Client: The target is archaeal 30S ribosomal protein S9: MPAGRKLPLTVSASIKTSRANATFKPGKGTIRVNSFSLNAWGTELQRQLAIIPVKLLPDKFKDVDVEINVRGGGPISQARAVMVALARGISRWTRLSGVKKILESYEEHILSGDPRRTEPKKFGGPGPRRRFQKSYR

The starting minibinder is: QKEKEKLRKEVLKELKEFAKEKIKELEEMGYSPKDQEIIFDTAIDFVEVVFEESPDLSKEDIRELGEEATEFIINKFKEFLEKAQQ

Consultant: All the structures and binding effects we discuss are inferred by computation, not measured.

Client: Does Phe46Gln make a stronger or weaker binder than the starting sequence?

Consultant: Much weaker, by prediction. Phe46, on the binder's second helix, rests against the target's Leu56, Met83 and Ala87. With glutamine, the design has no reliable modelled placement. A polar amide is probably a poor substitute for a broad aromatic ring on this hydrophobic patch. The starting design remains the parent sequence, our best so far.

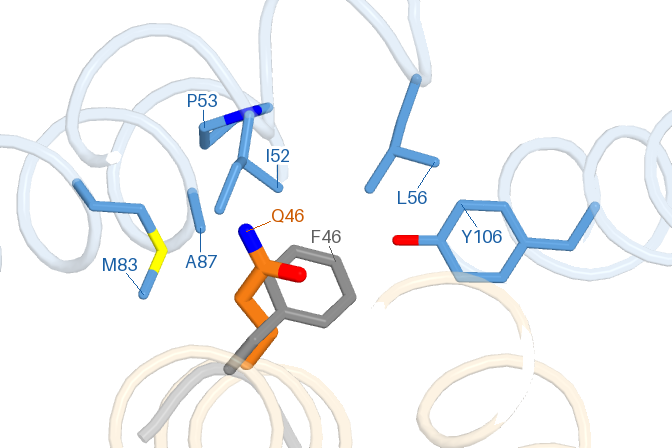
Phe46Gln near target Leu56, Met83 and Ala87, with the old side chain gray, the new one orange and target residues blue. Dashes in these pictures mark polar contacts in a single prediction; some don't hold up in repeat predictions, and the text doesn't count them.

Client: Are Val49Arg, Val50Glu and Asn75Asp tolerated together without loss of affinity?

Consultant: No, a large loss is predicted. The binder's Val49 nestles against target Val84, Ala87 and Arg88, while its Val50 and Asn75 make no lasting contact. No dependable pose emerges. Arginine would bring bulk and positive charge beside the target's Arg88, a plausible cause, though the other mutations may contribute.

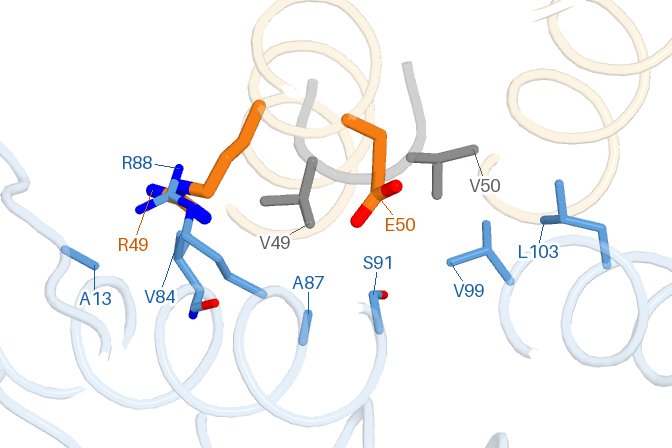
Val49Arg and Val50Glu, with target Val84, Ala87 and Arg88.

Client: Is Glu53His with Glu82Gln predicted to strengthen or weaken binding?

Consultant: To weaken it. The binder's Glu53 lies against target Ser91 and forms a salt bridge with target Arg92; the binder's Glu82 has no regular partner. The variant's placement is uncertain. Histidine is mostly neutral and would give up that charge pairing, but its effect isn't isolated.

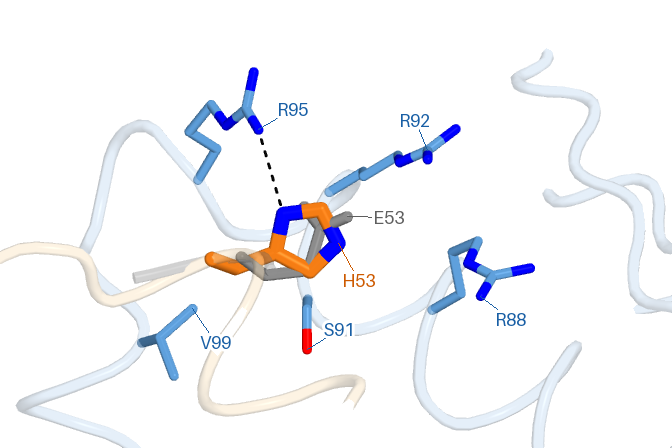
Glu53His beside target Arg88, Ser91 and Arg92.

Client: Can Glu53Asp plus Phe77Leu be regarded as beneficial for engaging the target?

Consultant: No, the pair is predicted to be detrimental, and its pose is unresolved. Aspartate keeps the charge that suits target Arg92, with less reach. Phe77, on the binder's third helix, covers target Leu45, Gln48 and Leu49, and leucine offers less surface there. Either could be responsible.

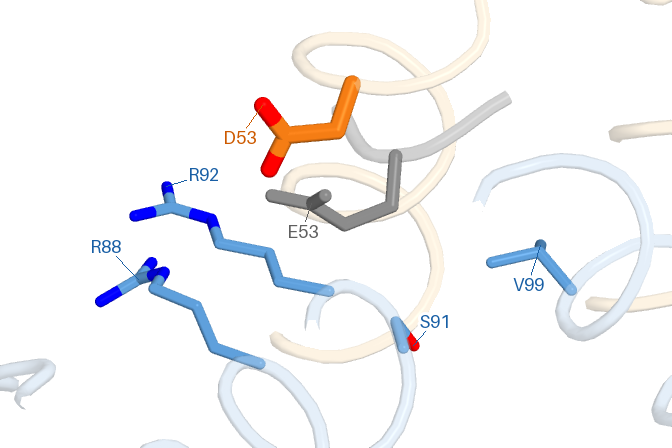
Glu53Asp with target Arg88, Ser91 and Arg92.

Client: Were the binder to carry Asp41Asn and Phe80Met, how would it fare?

Consultant: Likely better than the parent sequence, the predictions say. At binder position 41, a salt bridge to target Arg80 gives way to a glancing contact. Flexible Met80 keeps phenylalanine's contacts with target Glu44 and Leu45, but not Gln48.

The binder also shifts. Its Phe46 reaches target Pro53, its Glu53 pairs with target Arg88, and its Glu68 leaves the like-charged target Glu107. In exchange, binder Glu52 loses target Arg92 and binder Leu65 loses target Leu103. The new seating may explain the gain, though neither mutation can be credited alone. Both enter the parent sequence.

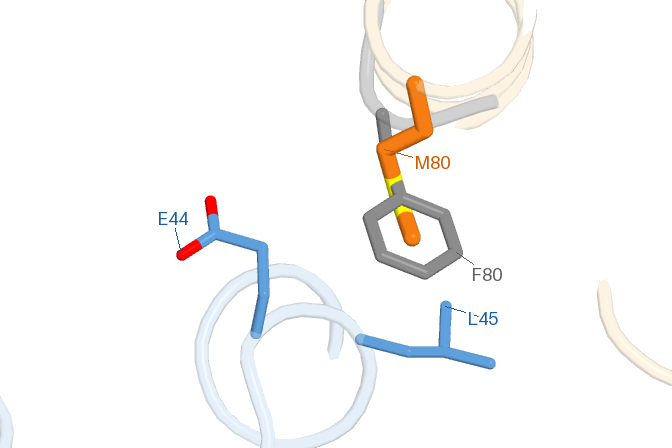
Phe80Met against target Glu44 and Leu45.

Client: Should Phe72Ala and Phe77His go into the affinity-maturation round?

Consultant: No, they seem to undermine predicted binding severely. On the binder's third helix, Phe72 now lies across target Ile51, Ile52 and Lys55, and Phe77 meets target Leu45. Alanine removes a ring and histidine makes the other more polar. Lost hydrophobic contact may be why no convincing complex emerges.

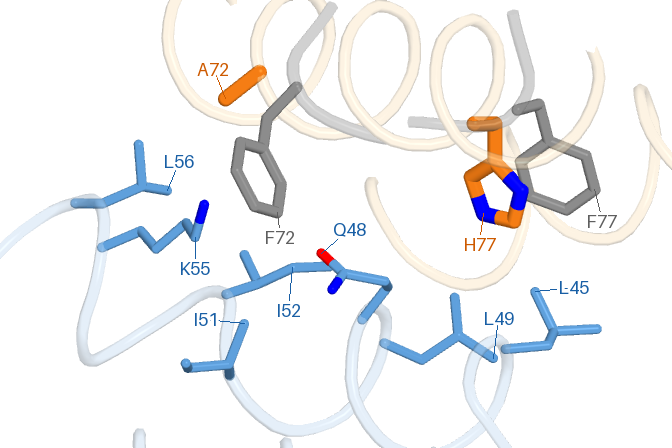
Phe72Ala and Phe77His, with target Leu45, Ile51, Ile52 and Lys55.

Client: Is the design with Phe46Tyr and Glu53Tyr stronger or weaker than the parent sequence?

Consultant: Far weaker in the predictions, with no trustworthy pose. Tyrosine at binder position 46 would push a hydroxyl toward a nonpolar patch. At 53, it removes an acid that now pairs with target Arg88, Arg92 and Arg95. Both are plausible liabilities.

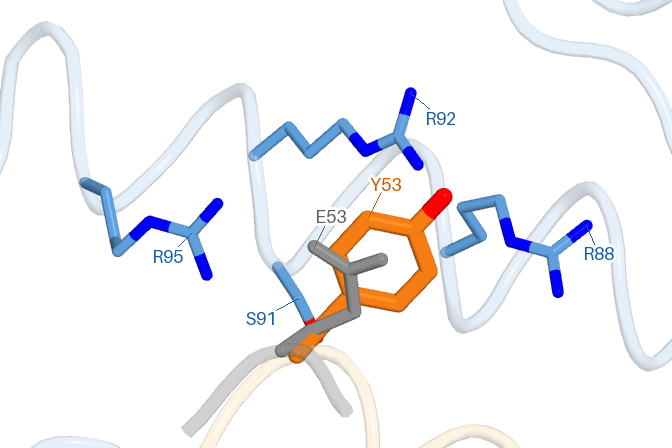
Glu53Tyr among target Arg88, Arg92 and Arg95.

Client: Are Leu7Glu and Glu53Asp tolerated?

Consultant: Yes, with predicted affinity about unchanged. Position 7, on the binder's first helix, stays clear of the target. The shorter Asp53 keeps salt bridges to target Arg88 and Arg92 but loses Arg95 and Ser91. As the pose shifts, binder Ser54 hydrogen-bonds to target Ser91, and binder Leu57 meets target Leu96 and Ser97. Gains and losses may cancel, and the parent sequence stays as it is.

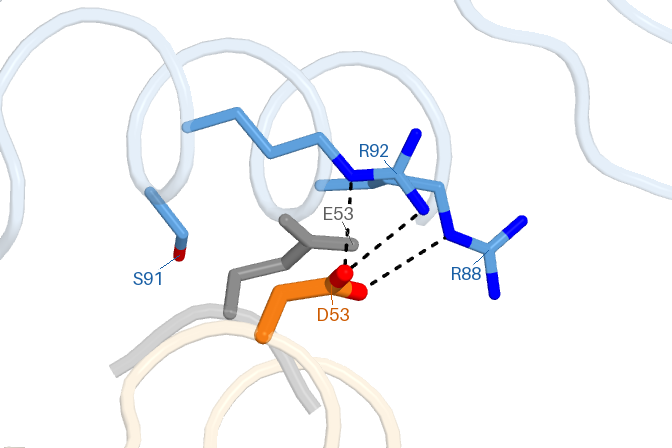
Glu53Asp facing target Arg88, Ser91 and Arg92.

Client: Does Phe46Ile strengthen or weaken binding?

Consultant: It is predicted to weaken it greatly, leaving the binder without a well-defined position. Isoleucine is hydrophobic, but smaller and branched near the backbone. Taken with the glutamine result, this suggests that target Pro53, Leu56, Met83 and Ala87 need the ring's size and flat shape as well as its nonpolar character.

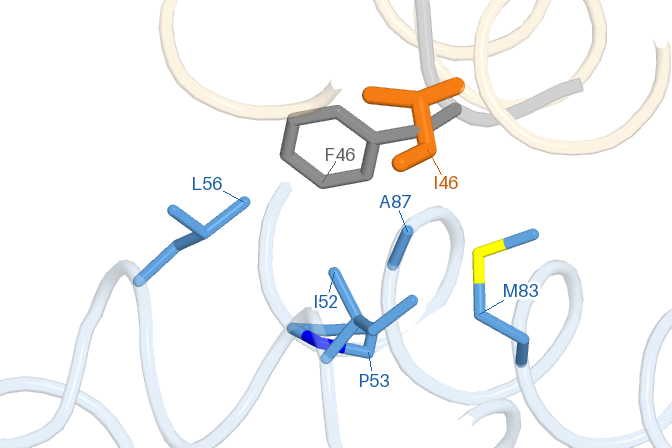
Phe46Ile amid target Pro53, Leu56, Met83 and Ala87.

Client: Can Thr42Ser be considered beneficial?

Consultant: No, it is computed to be detrimental. Thr42, on the binder's second helix, presses against target Leu49. In a shifted pose, serine only grazes target Leu49, Arg80 and Met83. The hydroxyl survives the swap, so the missing methyl group probably supplied useful packing.

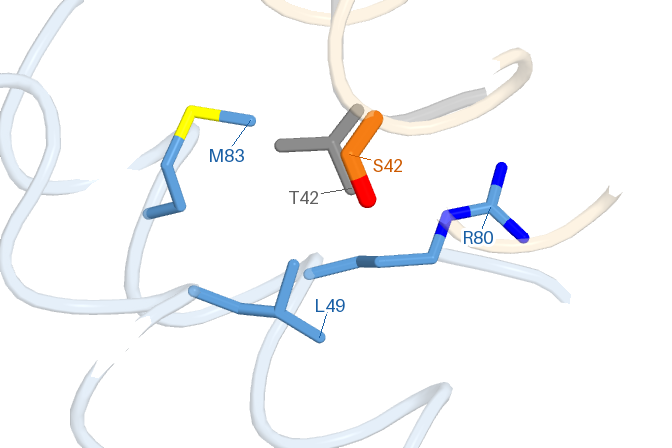
Thr42Ser near target Leu49, Arg80 and Met83.

Client: How would a binder carrying Asp45Arg and Val49Met fare?

Consultant: Likely much worse, with no credible pose predicted. The binder's Asp45 forms a salt bridge with target Arg80, so arginine would turn attraction into repulsion. Methionine may also be too long for valine's place against target Val84, Ala87 and Arg88. Their effects can't be separated.

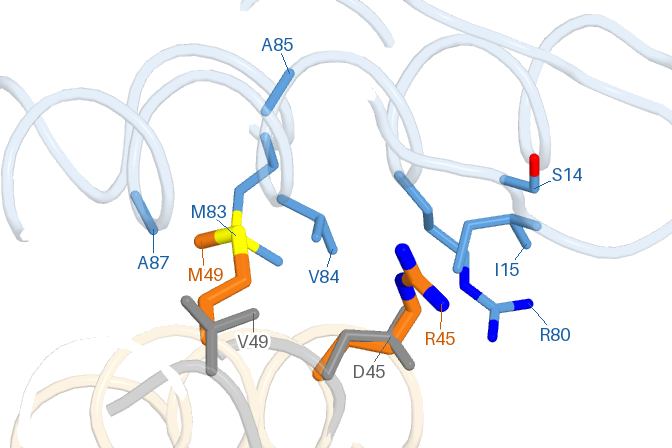
Asp45Arg and Val49Met, with target Arg80, Val84 and Ala87.

Client: Should Asn41Glu and Glu53Asn be taken into maturation?

Consultant: No, predicted binding drops sharply and the placement becomes uncertain. The binder's Asn41 only brushes target Arg80, and glutamate might in principle pair with it. Asparagine at binder position 53, however, has no charge to offer target Arg88, Arg92 and Arg95, which may be the greater cost.

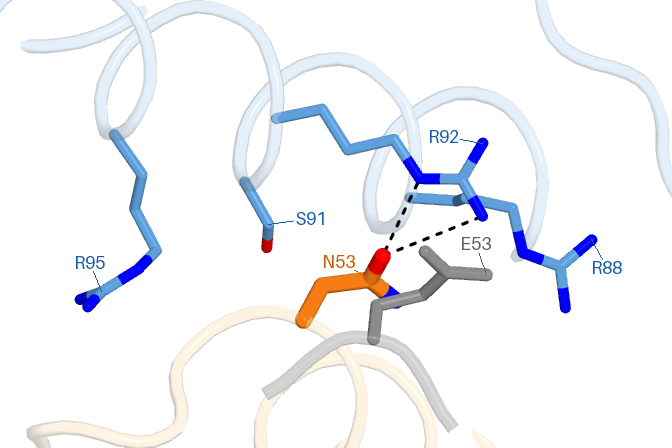
Glu53Asn beside target Arg88, Arg92 and Arg95.

Client: With Val49Ile, Asp61Glu and Leu65Phe, is the binder stronger or weaker?

Consultant: Predicted to be much weaker, with no settled pose. On the binder, Asp61 has no steady partner, Leu65 skims target Leu56, and Val49 fits against target Val84, Ala87 and Arg88. Every replacement for Val49 so far is larger and belongs to a poor design. That suggests limited room, but each comes with other mutations.

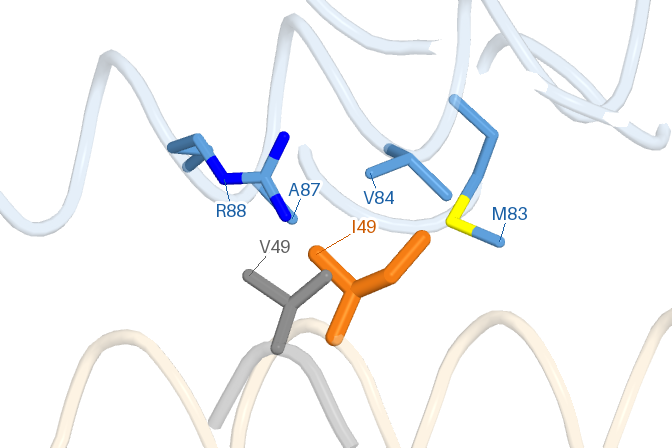
Val49Ile against target Val84, Ala87 and Arg88.

Client: Are Asp45Ser, Phe72Trp and Phe77Pro tolerated without losing affinity?

Consultant: No, the expected loss is large, and the complex can't be modelled with confidence. Serine forfeits the salt bridge to target Arg80. Tryptophan adds bulk against target Ile51, Ile52 and Lys55, and proline may distort the binder's third helix where it meets target Leu45. Any of these could do the damage.

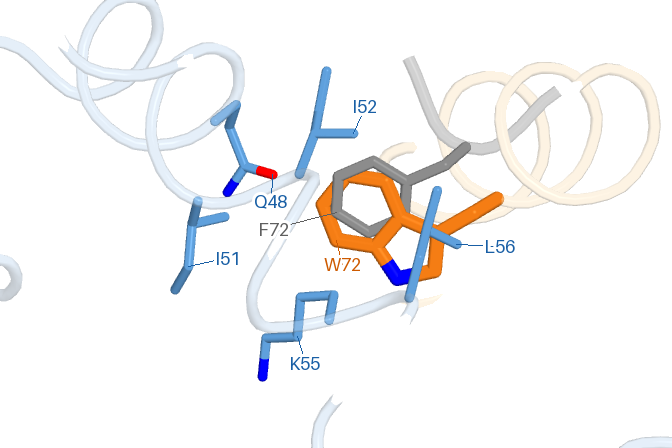
Phe72Trp with target Ile51, Ile52 and Lys55.

Client: Is Ile73Leu predicted to strengthen or weaken binding?

Consultant: To strengthen it greatly. Ile73, on the binder's third helix, touches target Ile52. Leucine keeps that contact and adds target Leu49, while the pose adjusts and binder Glu68 comes to rest on target Leu56. Leucine is the same size but branches farther from the backbone, which probably fits this hydrophobic surface better; it also generally favors helices. This mutation acts alone, so it earns the credit, and it joins the parent sequence.

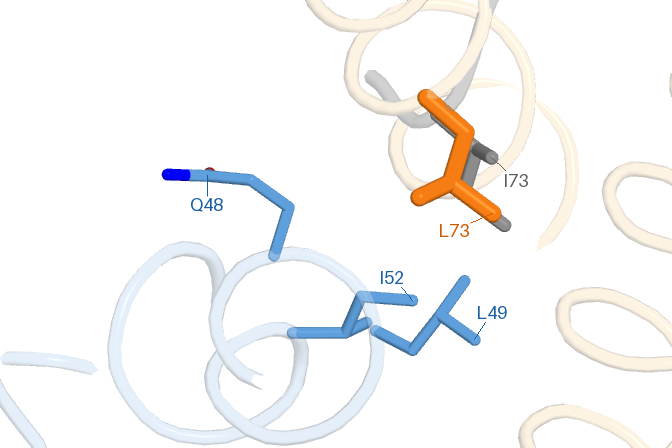
Ile73Leu near target Gln48, Leu49 and Ile52.

Client: Can Asp35Pro with Glu53Asp be regarded as beneficial?

Consultant: No, it is strongly detrimental in the predictions. Binder position 35 makes no sustained contact either way. Asp53 holds only target Arg92, losing Arg88, Ser91 and Arg95, and the shifted binder's Met80 leaves target Glu44. Since aspartate is tolerated alongside Leu7Glu, proline may be disturbing the binder's second helix, but that is an inference.

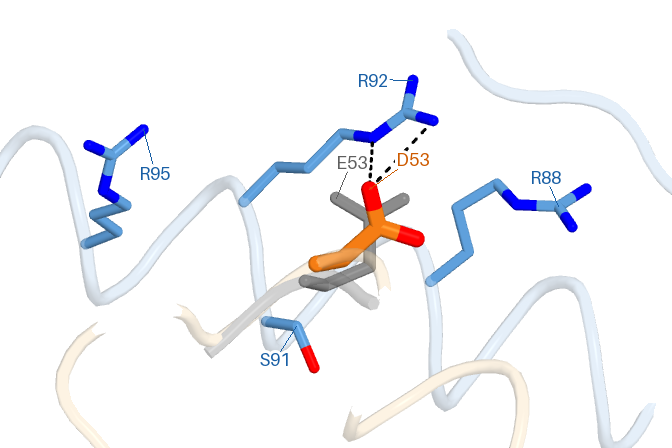
Glu53Asp with target Arg88, Arg92 and Arg95.

Client: Were the binder to carry Ile38Ala, Asp45Tyr and Phe72Tyr, how would it compare?

Consultant: Likely far worse, as modelled. The binder's Ile38 sits against target Leu49 and Ile76, whereas alanine scarcely reaches target Leu49 and Arg80. Tyr45 leans on target Ile15 and Arg80 without the salt bridge. Tyr72 hydrogen-bonds to target Gln48 but loses Ile52. In the shifted pose, binder Thr42 gains a hydrogen bond to target Arg80, and binder Glu68 leaves target Leu56. The new hydrogen bonds apparently don't repay the lost packing and charge pairing.

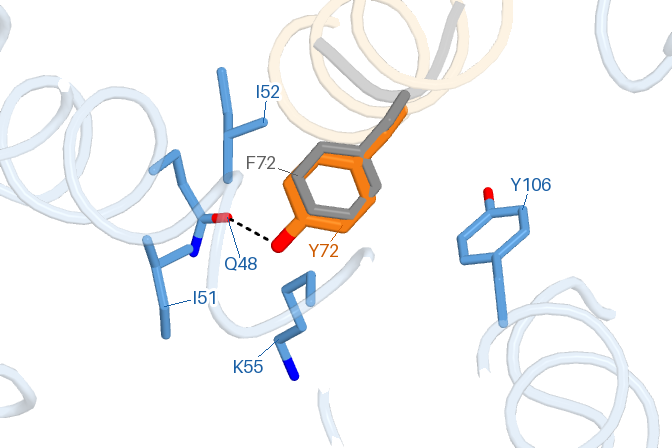
Phe72Tyr with target Gln48, Ile51, Ile52 and Lys55.

Client: Should Lys22Gln, Glu53Asp and Lys83Arg go into the maturation round?

Consultant: Yes, together they seem to boost predicted binding. Position 22, on the binder's first helix, stays off the interface. Asp53 retains salt bridges to target Arg88 and Arg92 while giving up Ser91 and Arg95. Arg83 pairs with target Glu44, as the lysine does, and a shift brings binder Asp45 against target Val84. These contacts don't clearly explain the gain, and Glu53Asp has mixed results elsewhere. All three enter the parent sequence as a set.

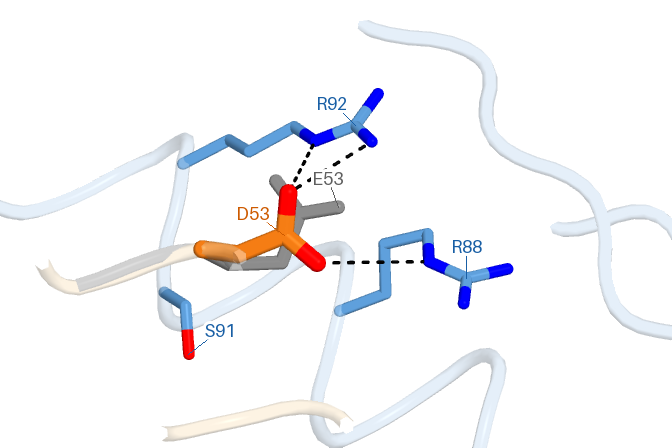
Glu53Asp alongside target Arg88, Ser91 and Arg92.

Client: Is the design with Ser32Pro, Phe40Tyr and Lys78Ile stronger or weaker?

Consultant: Much weaker, by prediction. None of these binder positions, in a loop and the second and third helices respectively, holds a steady target contact before or after. The pose shifts: binder Val49 gains target Ala87, while binder Thr42 and Arg8 move away from target Arg80. That hardly explains so large a drop; an effect on the binder's own structure is possible.

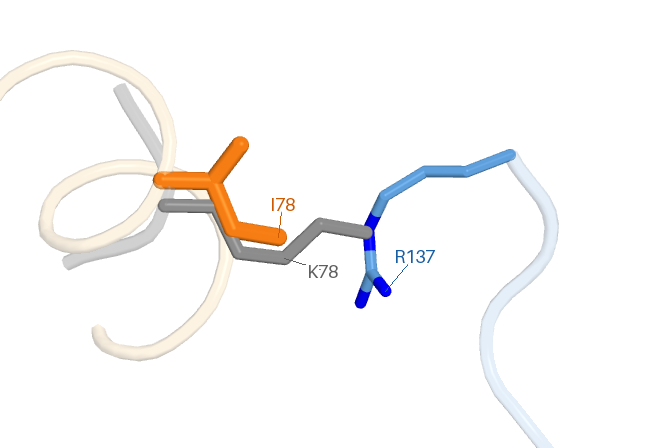
Lys78Ile with target Arg137.

Client: Which design is best overall?

Consultant: The one combining Lys22Gln, Asp41Asn, Glu53Asp, Ile73Leu, Phe80Met and Lys83Arg. It is predicted to bind far better than the starting design, with a confidently modelled interface.

Its sequence is: QKEKEKLRKEVLKELKEFAKEQIKELEEMGYSPKDQEIIFNTAIDFVEVVFEDSPDLSKEDIRELGEEATEFLINKFKEMLERAQQ

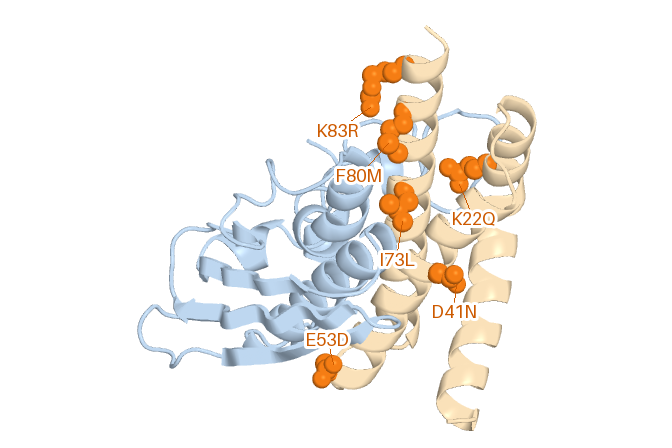
The whole final complex, with the target pale blue, the binder pale orange and side chains that differ from the start as orange spheres.

Client: What does this target want from a binder?

Consultant: The predictions favor closely fitted hydrophobic side chains on the binder's second and third helices. The clearest evidence comes from single mutations: phenylalanine at 46 for the patch around target Leu56, Met83 and Ala87, leucine at 73 for target Leu49 and Ile52, and threonine at 42 for target Leu49. Combined mutations also support keeping the binder's Ile38, compact Val49, Phe72 and Phe77, with Met80 against target Glu44 and Leu45.

Around that core, they favor complementary charges: aspartate at binder position 45 for target Arg80, either acid at 53 for target Arg88 and Arg92, and a basic residue at 83 for target Glu44.

They argue against shrinking the hydrophobic anchors or making them polar and, less certainly, against enlarging position 49, removing the acids at 45 and 53, or putting proline in the helices. Even positions away from the interface need care, since changing them can sharply lower predicted binding.